# Mutating a nanobody against an HPr family protein

The target was an HPr family phosphocarrier protein from Ligaoa zhengdingensis, possibly just one domain of it, and the binder was a 126-residue nanobody. All structures and outcomes here were computed, and none was measured in an assay.

Target sequence: MKQKSIVLEAPCDIYNSRARDLHYAIQESGGEVFIEKLSSHKSCRGTHLLPILSLGIEKGDQIRLSTSDGHTDLPDLVRVLYQ

Starting nanobody: QVQLVESGGGLVQAGDSLRLSCAASGRTISDYAMAWFRQAPGKEREFVAAIGGNGRFKYYADSVRGRFTISKDNAKNTVNLRMNSLKSEDTAIYYCAAVVSPPGIINLDDEDYKYWGQGTQVTVSS

The site centred on the target's strand from K4 to E9, with K2 and Q3 in the loop before it. Nearby lay strand residues Q62 and R64 and a helical surface bearing P75, V78, R79 and Y82. Numbering runs sequentially along each chain and follows no antibody scheme.

At the start, the binder's CDR3 lay along that strand, with G104, I106 and L108 making backbone hydrogen bonds to target E9, V7 and S5, respectively. Binder I105 touched target I6, while binder D109, E111 and D112 met the lysines K2 and K4. From CDR2, F57 covered target V7, L8, E9 and Q62, and Y59 touched V7 and hydrogen-bonded to R64. Each design below was made by mutating the running best and was compared with it.

## 1. D109F

If D109F were made, the prediction ran, binding would probably be unaffected. The aspartate in CDR3 had rested against target K4, and the phenylalanine reached K2 as well. A ring can lie along the hydrocarbon stem of a lysine, but the added contact brought no evident benefit, and D109 stayed.

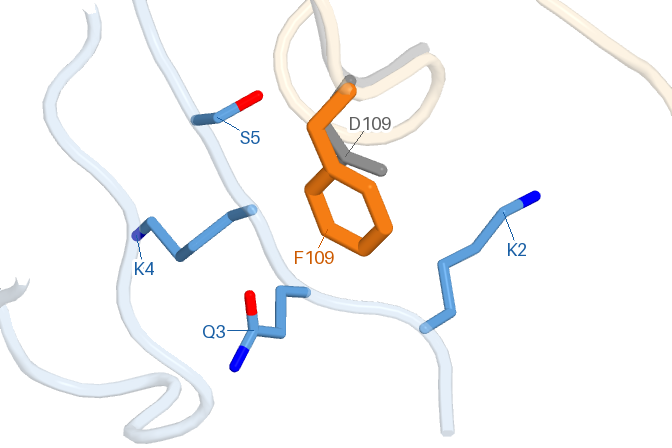
Binder mutation D109F beside target K2, Q3, K4 and S5, with the old side chain gray, the new one orange and target residues blue. In every panel, a dashed line is a polar contact in that particular model; a bond that most other predictions lack is treated as absent in the text.

## 2. G104T

The thing to know about G104T is that it weakened the predicted interaction. Threonine kept this CDR3 position's backbone hydrogen bond to target E9 and added a hydrogen bond to Y82, but binder I106 lost its packing against V7. A side chain branched close to the backbone may have shifted the loop. Glycine was retained.

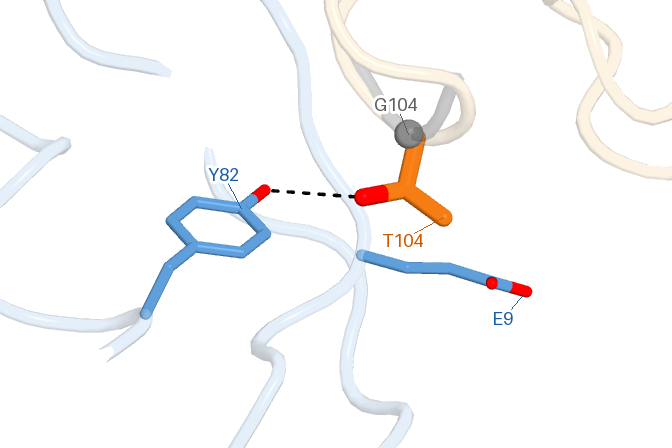
G104T with target E9 and Y82.

## 3. D109N

In this binder, D109N boosted predicted binding. Asparagine preserved the contact with target K4 and added hydrogen bonds to the backbone of Q3 and S5. Its amide can both donate and accept hydrogen bonds, whereas aspartate only accepts, which probably suited this exposed backbone. The design became the running best.

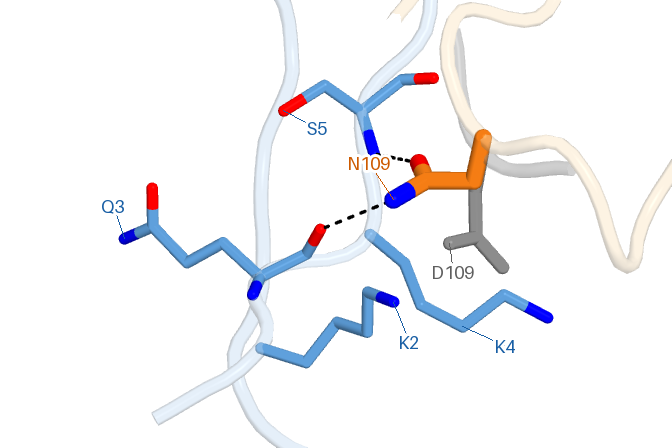
D109N with target K2, Q3, K4 and S5.

## 4. G104R

Swapped into the running best, G104R did not alter predicted binding. Glycine now only grazed target V7, L8, E9 and Y82, whereas arginine lay against E9 and made the backbone hydrogen bond to it. Meanwhile, binder I105 lost contact with target P75, so gain and loss may have cancelled. The mutation was dropped.

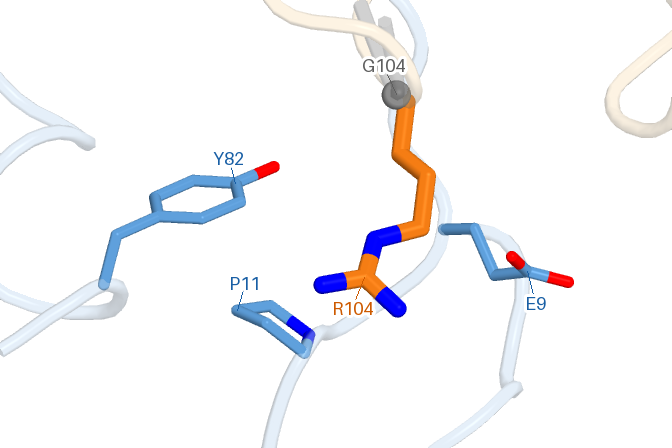
G104R with target E9, P11 and Y82.

## 5. Y59V/I105P/N109Q

The computed verdict on Y59V/I105P/N109Q was a large loss. In CDR2, valine kept Y59's contact with target V7 but gave up L38 and the hydrogen bond to R64. Proline added Y82 to the contacts of I105 with target I6, P75 and V78. Glutamine still bonded to target S5 but no longer to Q3, and binder D112 lost its salt bridge to K4.

Losing the tyrosine's reach or stiffening CDR3 with proline could each have hurt, but the effects could not be separated. None of the mutations was kept.

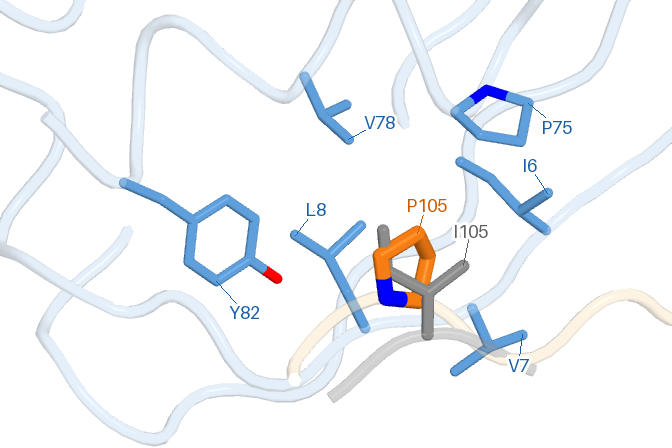
I105P with target I6, V7, L8, P75, V78 and Y82.

## 6. D112K

Set against the running best, D112K matched it in predicted binding. The CDR3 aspartate had formed a salt bridge with target K4, and lysine found no lasting partner. Since even reversing the charge cost nothing apparent, that bridge probably contributed little, as is common for ion pairs exposed to water. D112 remained.

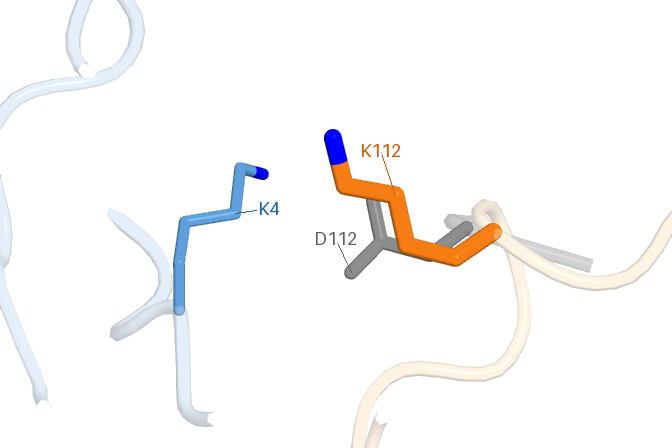
D112K with target K4.

## 7. F57I/I105Y/E111R

With F57I/I105Y/E111R, binding would probably be severely compromised, according to the model. Isoleucine at 57 lost target Q62, and tyrosine at 105 lost V78. Binder E111 had only brushed K2 and K4, and arginine made no stable contact. Binder R56 gained a salt bridge to target E9, while D112 lost its own to K4.

Poorer fit at either hydrophobic position was a plausible cause, as was positive charge near the lysines. The set was discarded.

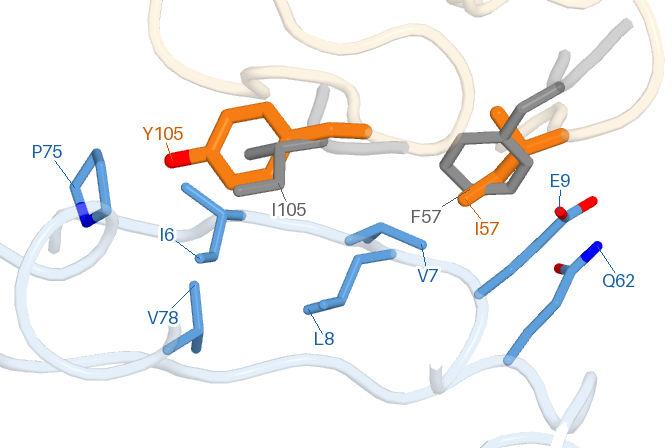
I105Y and F57I with target I6, V7, L8, E9, Q62, P75 and V78.

## 8. F57K

The main point about F57K is that it greatly weakened the predicted interaction. Phenylalanine had covered target V7, L8, E9 and Q62, but with lysine the binder could not be placed reliably. This single mutation suggested that the patch needed hydrophobic cover, despite the nearby negative charge of E9. F57 stayed.

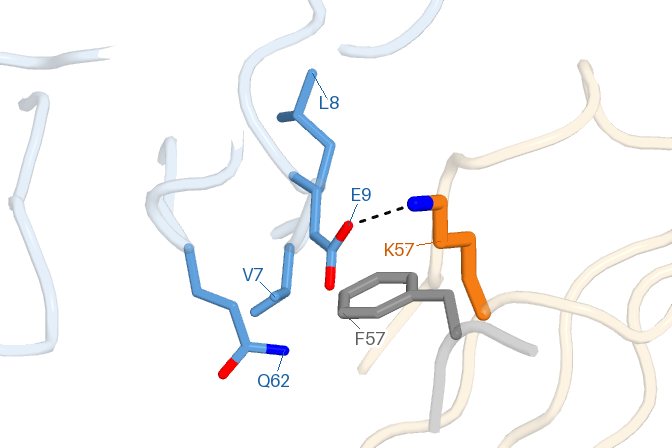
F57K with target V7, L8, E9 and Q62.

## 9. I105M/I106T/N109Y

In this nanobody, I105M/I106T/N109Y sharply reduced predicted binding. The original residues had supplied contact with target I6, P75 and V78, a backbone bond to V7, and the amide bonds to Q3 and S5. No dependable arrangement emerged for the mutant, so new contacts could not explain the loss or single out a mutation. The running best stood.

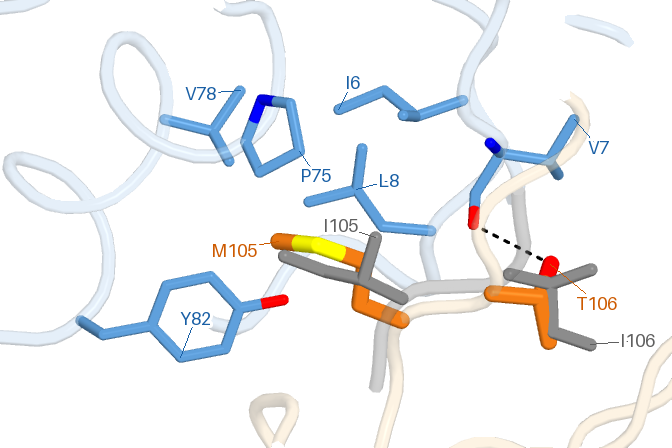
I105M and I106T with target I6, V7, L8, P75, V78 and Y82.

## 10. I105V

Introduced into the running best, I105V boosted predicted binding. Valine kept target I6 and P75, gave up V78, and reached L8 and Y82. Elsewhere in CDR3, P102 now met target P75 and R79, and P103 met Y82. Removing one carbon may have let the loop settle closer to the helix while keeping this position hydrophobic. This became the running best.

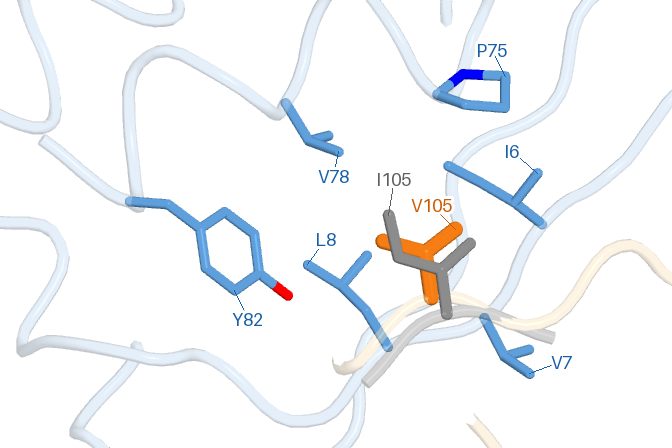
I105V with target I6, V7, L8, P75, V78 and Y82.

## 11. F57L/I106V/N107Y

The computed call for F57L/I106V/N107Y was no change. Leucine and valine reproduced their predecessors' contacts, and tyrosine lay against target I6 and P75, which N107 had only skimmed. In CDR2, N54 and R56 gained polar contacts with target E9, and Y59 reached L38. However, binder P102 and P103 lost contacts with the helix, perhaps offsetting those gains. The set was not adopted.

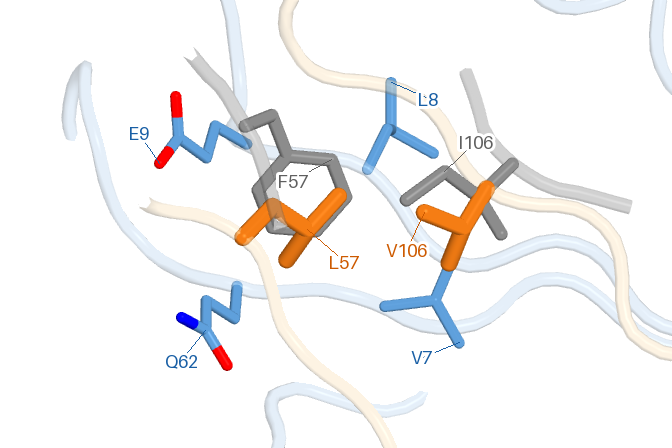
F57L and I106V with target V7, L8, E9 and Q62.

## 12. P102M/I106M

Compared with the running best, P102M/I106M fell far short in predicted binding. Methionine at 102 kept target R79 and Y82 but lost P75, and binder P103 lost Y82. Methionine at 106 retained the packing and backbone bond with V7. These modest contact changes hardly explained so large a drop, although two flexible side chains may have left the loop less well ordered. Neither was kept.

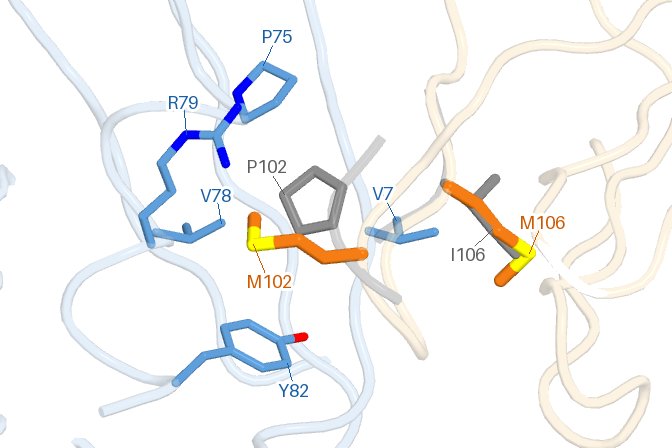
P102M and I106M with target V7, P75, V78, R79 and Y82.

## 13. F57V/G104N/I106T

If F57V/G104N/I106T were introduced, binding would be expected to suffer badly. The model gave no trustworthy placement, so new contacts could not be read. Valine offered less surface than F57 for the patch around target V7, asparagine added bulk where G104 had scarcely met the target, and threonine made a V7 contact polar. I106T had also appeared in design 9, but never alone, so its role stayed uncertain. The running best was unchanged.

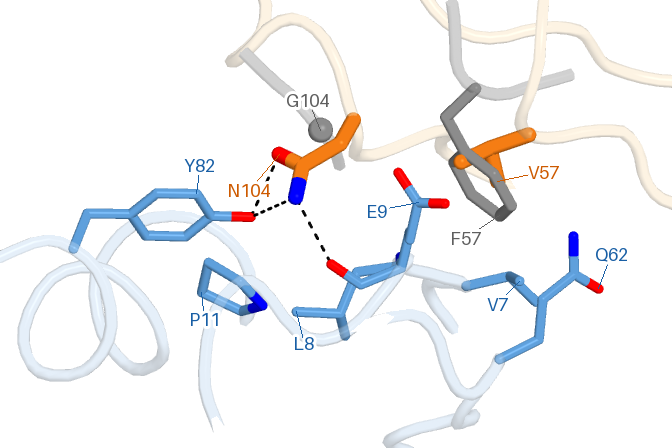
F57V and G104N with target V7, L8, E9, P11, Q62 and Y82.

## 14. P102Y/N107Y/D112F

The lesson of P102Y/N107Y/D112F is that it strengthened the predicted interaction. Y102 exchanged target P75 for V78 while keeping R79 and Y82. Y107 turned a glancing contact into packing against I6 and P75. F112 replaced the salt bridge to K4 with packing against K4, I6 and P75, and binder E111 took up a salt bridge to that lysine.

Binder P103 lost target Y82 and V105 lost I6, but the new rings probably compensated by covering hydrophobic surface between strand and helix. The credit belonged to the set, which became the running best.

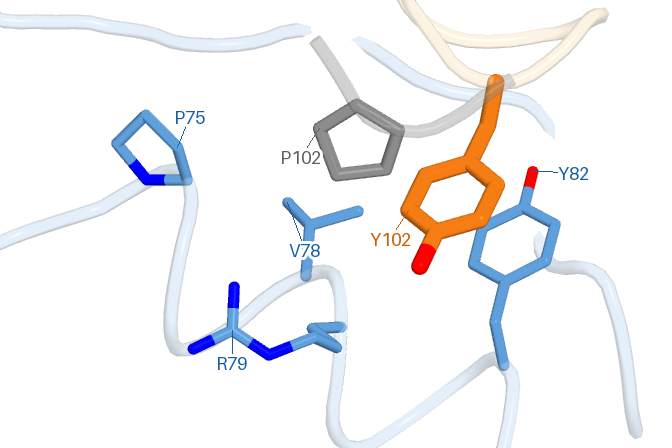
P102Y with target P75, V78, R79 and Y82.

## 15. G104S/I106V

In this binder, G104S/I106V improved predicted binding. Serine kept the backbone bond to target E9 and added packing and a further hydrogen bond to it. Valine kept the backbone bond to V7 and also rested against that residue. Serine may have supplied a hydroxyl without the branching of the threonine in design 2, although neither mutation was tested alone. Both were carried forward.

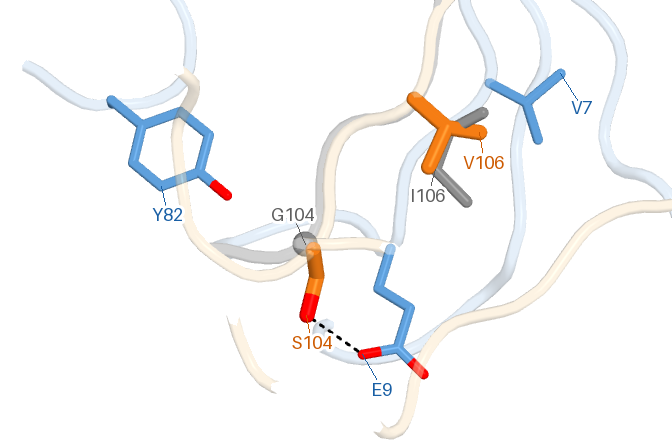
G104S and I106V with target V7, E9 and Y82.

## 16. F57E/Y102H/N109V

Swapped into the running best, F57E/Y102H/N109V severely impaired predicted binding, and the complex could no longer be modelled with confidence. Glutamate put a negative charge in place of the ring beside target V7 and E9, histidine offered less surface for V78, R79 and Y82, and valine lacked the amide that had bonded to Q3 and S5. Any of these might have contributed, and all were dropped.

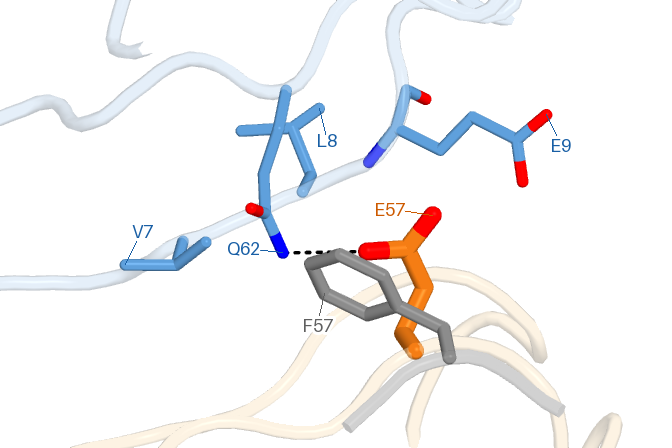
F57E with target V7, L8, E9 and Q62.

## 17. F57L

The predicted result for F57L was no change. Leucine touched target V7, L8, E9 and Q62, just as phenylalanine had. Together with design 8, this suggested that position 57 needed a sizeable hydrophobic side chain, though not necessarily an aromatic one. F57 was retained.

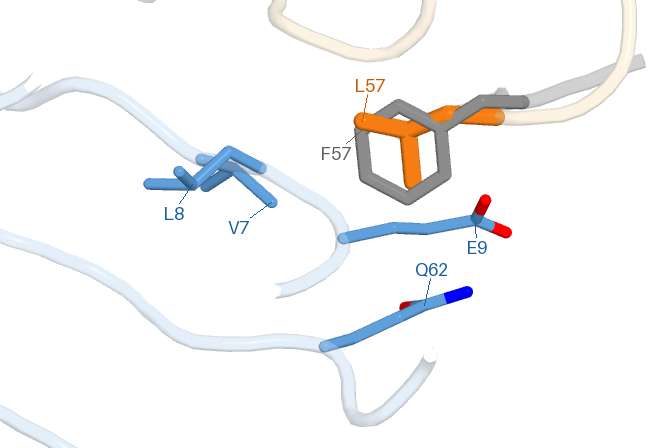
F57L with target V7, L8, E9 and Q62.

## What this target wants from a binder

The best overall was design 15, carrying P102Y/G104S/I105V/I106V/N107Y/N109N's predecessor change, D109N, and D112F. Its interface was modelled with confidence, and its predicted binding was far better than that of the start.

Final nanobody: QVQLVESGGGLVQAGDSLRLSCAASGRTISDYAMAWFRQAPGKEREFVAAIGGNGRFKYYADSVRGRFTISKDNAKNTVNLRMNSLKSEDTAIYYCAAVVSYPSVVYLNDEFYKYWGQGTQVTVSS

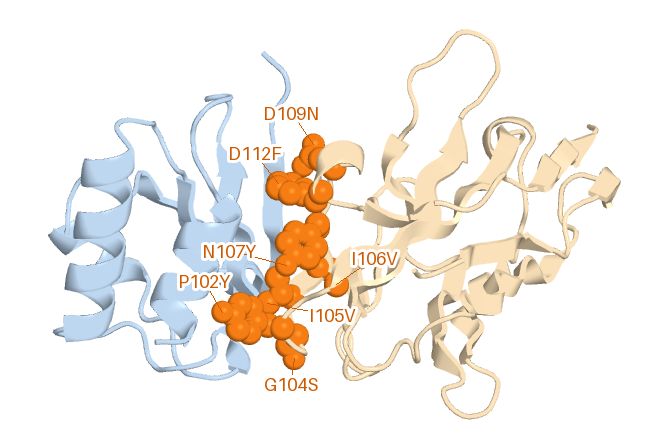
The whole final complex, with the target pale blue, the binder pale orange and side chains that differ from the start as orange spheres.

The predictions favored a CDR3 paired with the target's strand, through backbone bonds from binder 104, 106 and 108 to E9, V7 and S5. Along it they favored a compact hydrophobic valine at 105 and an asparagine at 109 to bond with the backbone of Q3 and S5. Serine at 104 and valine at 106 were favored as a pair. Aromatic residues at 102, 107 and 112 were favored as a group, covering target V78, R79, Y82, I6, P75 and K4. Binder D110 and E111 paired with target K2 and K4 in the final model, while the charge at 112 appeared dispensable.

In CDR2, the predictions favored phenylalanine or leucine at 57 over the target's V7 patch. Y59, bonded to R64, stayed throughout, though it was never mutated alone. The clearest things to avoid were lysine at 57 and threonine at 104. Glutamate, valine or isoleucine at 57, proline or larger residues at 105, and threonine or methionine at 106 appeared only in sets with much weaker predicted binding, so they called for caution without being individually to blame.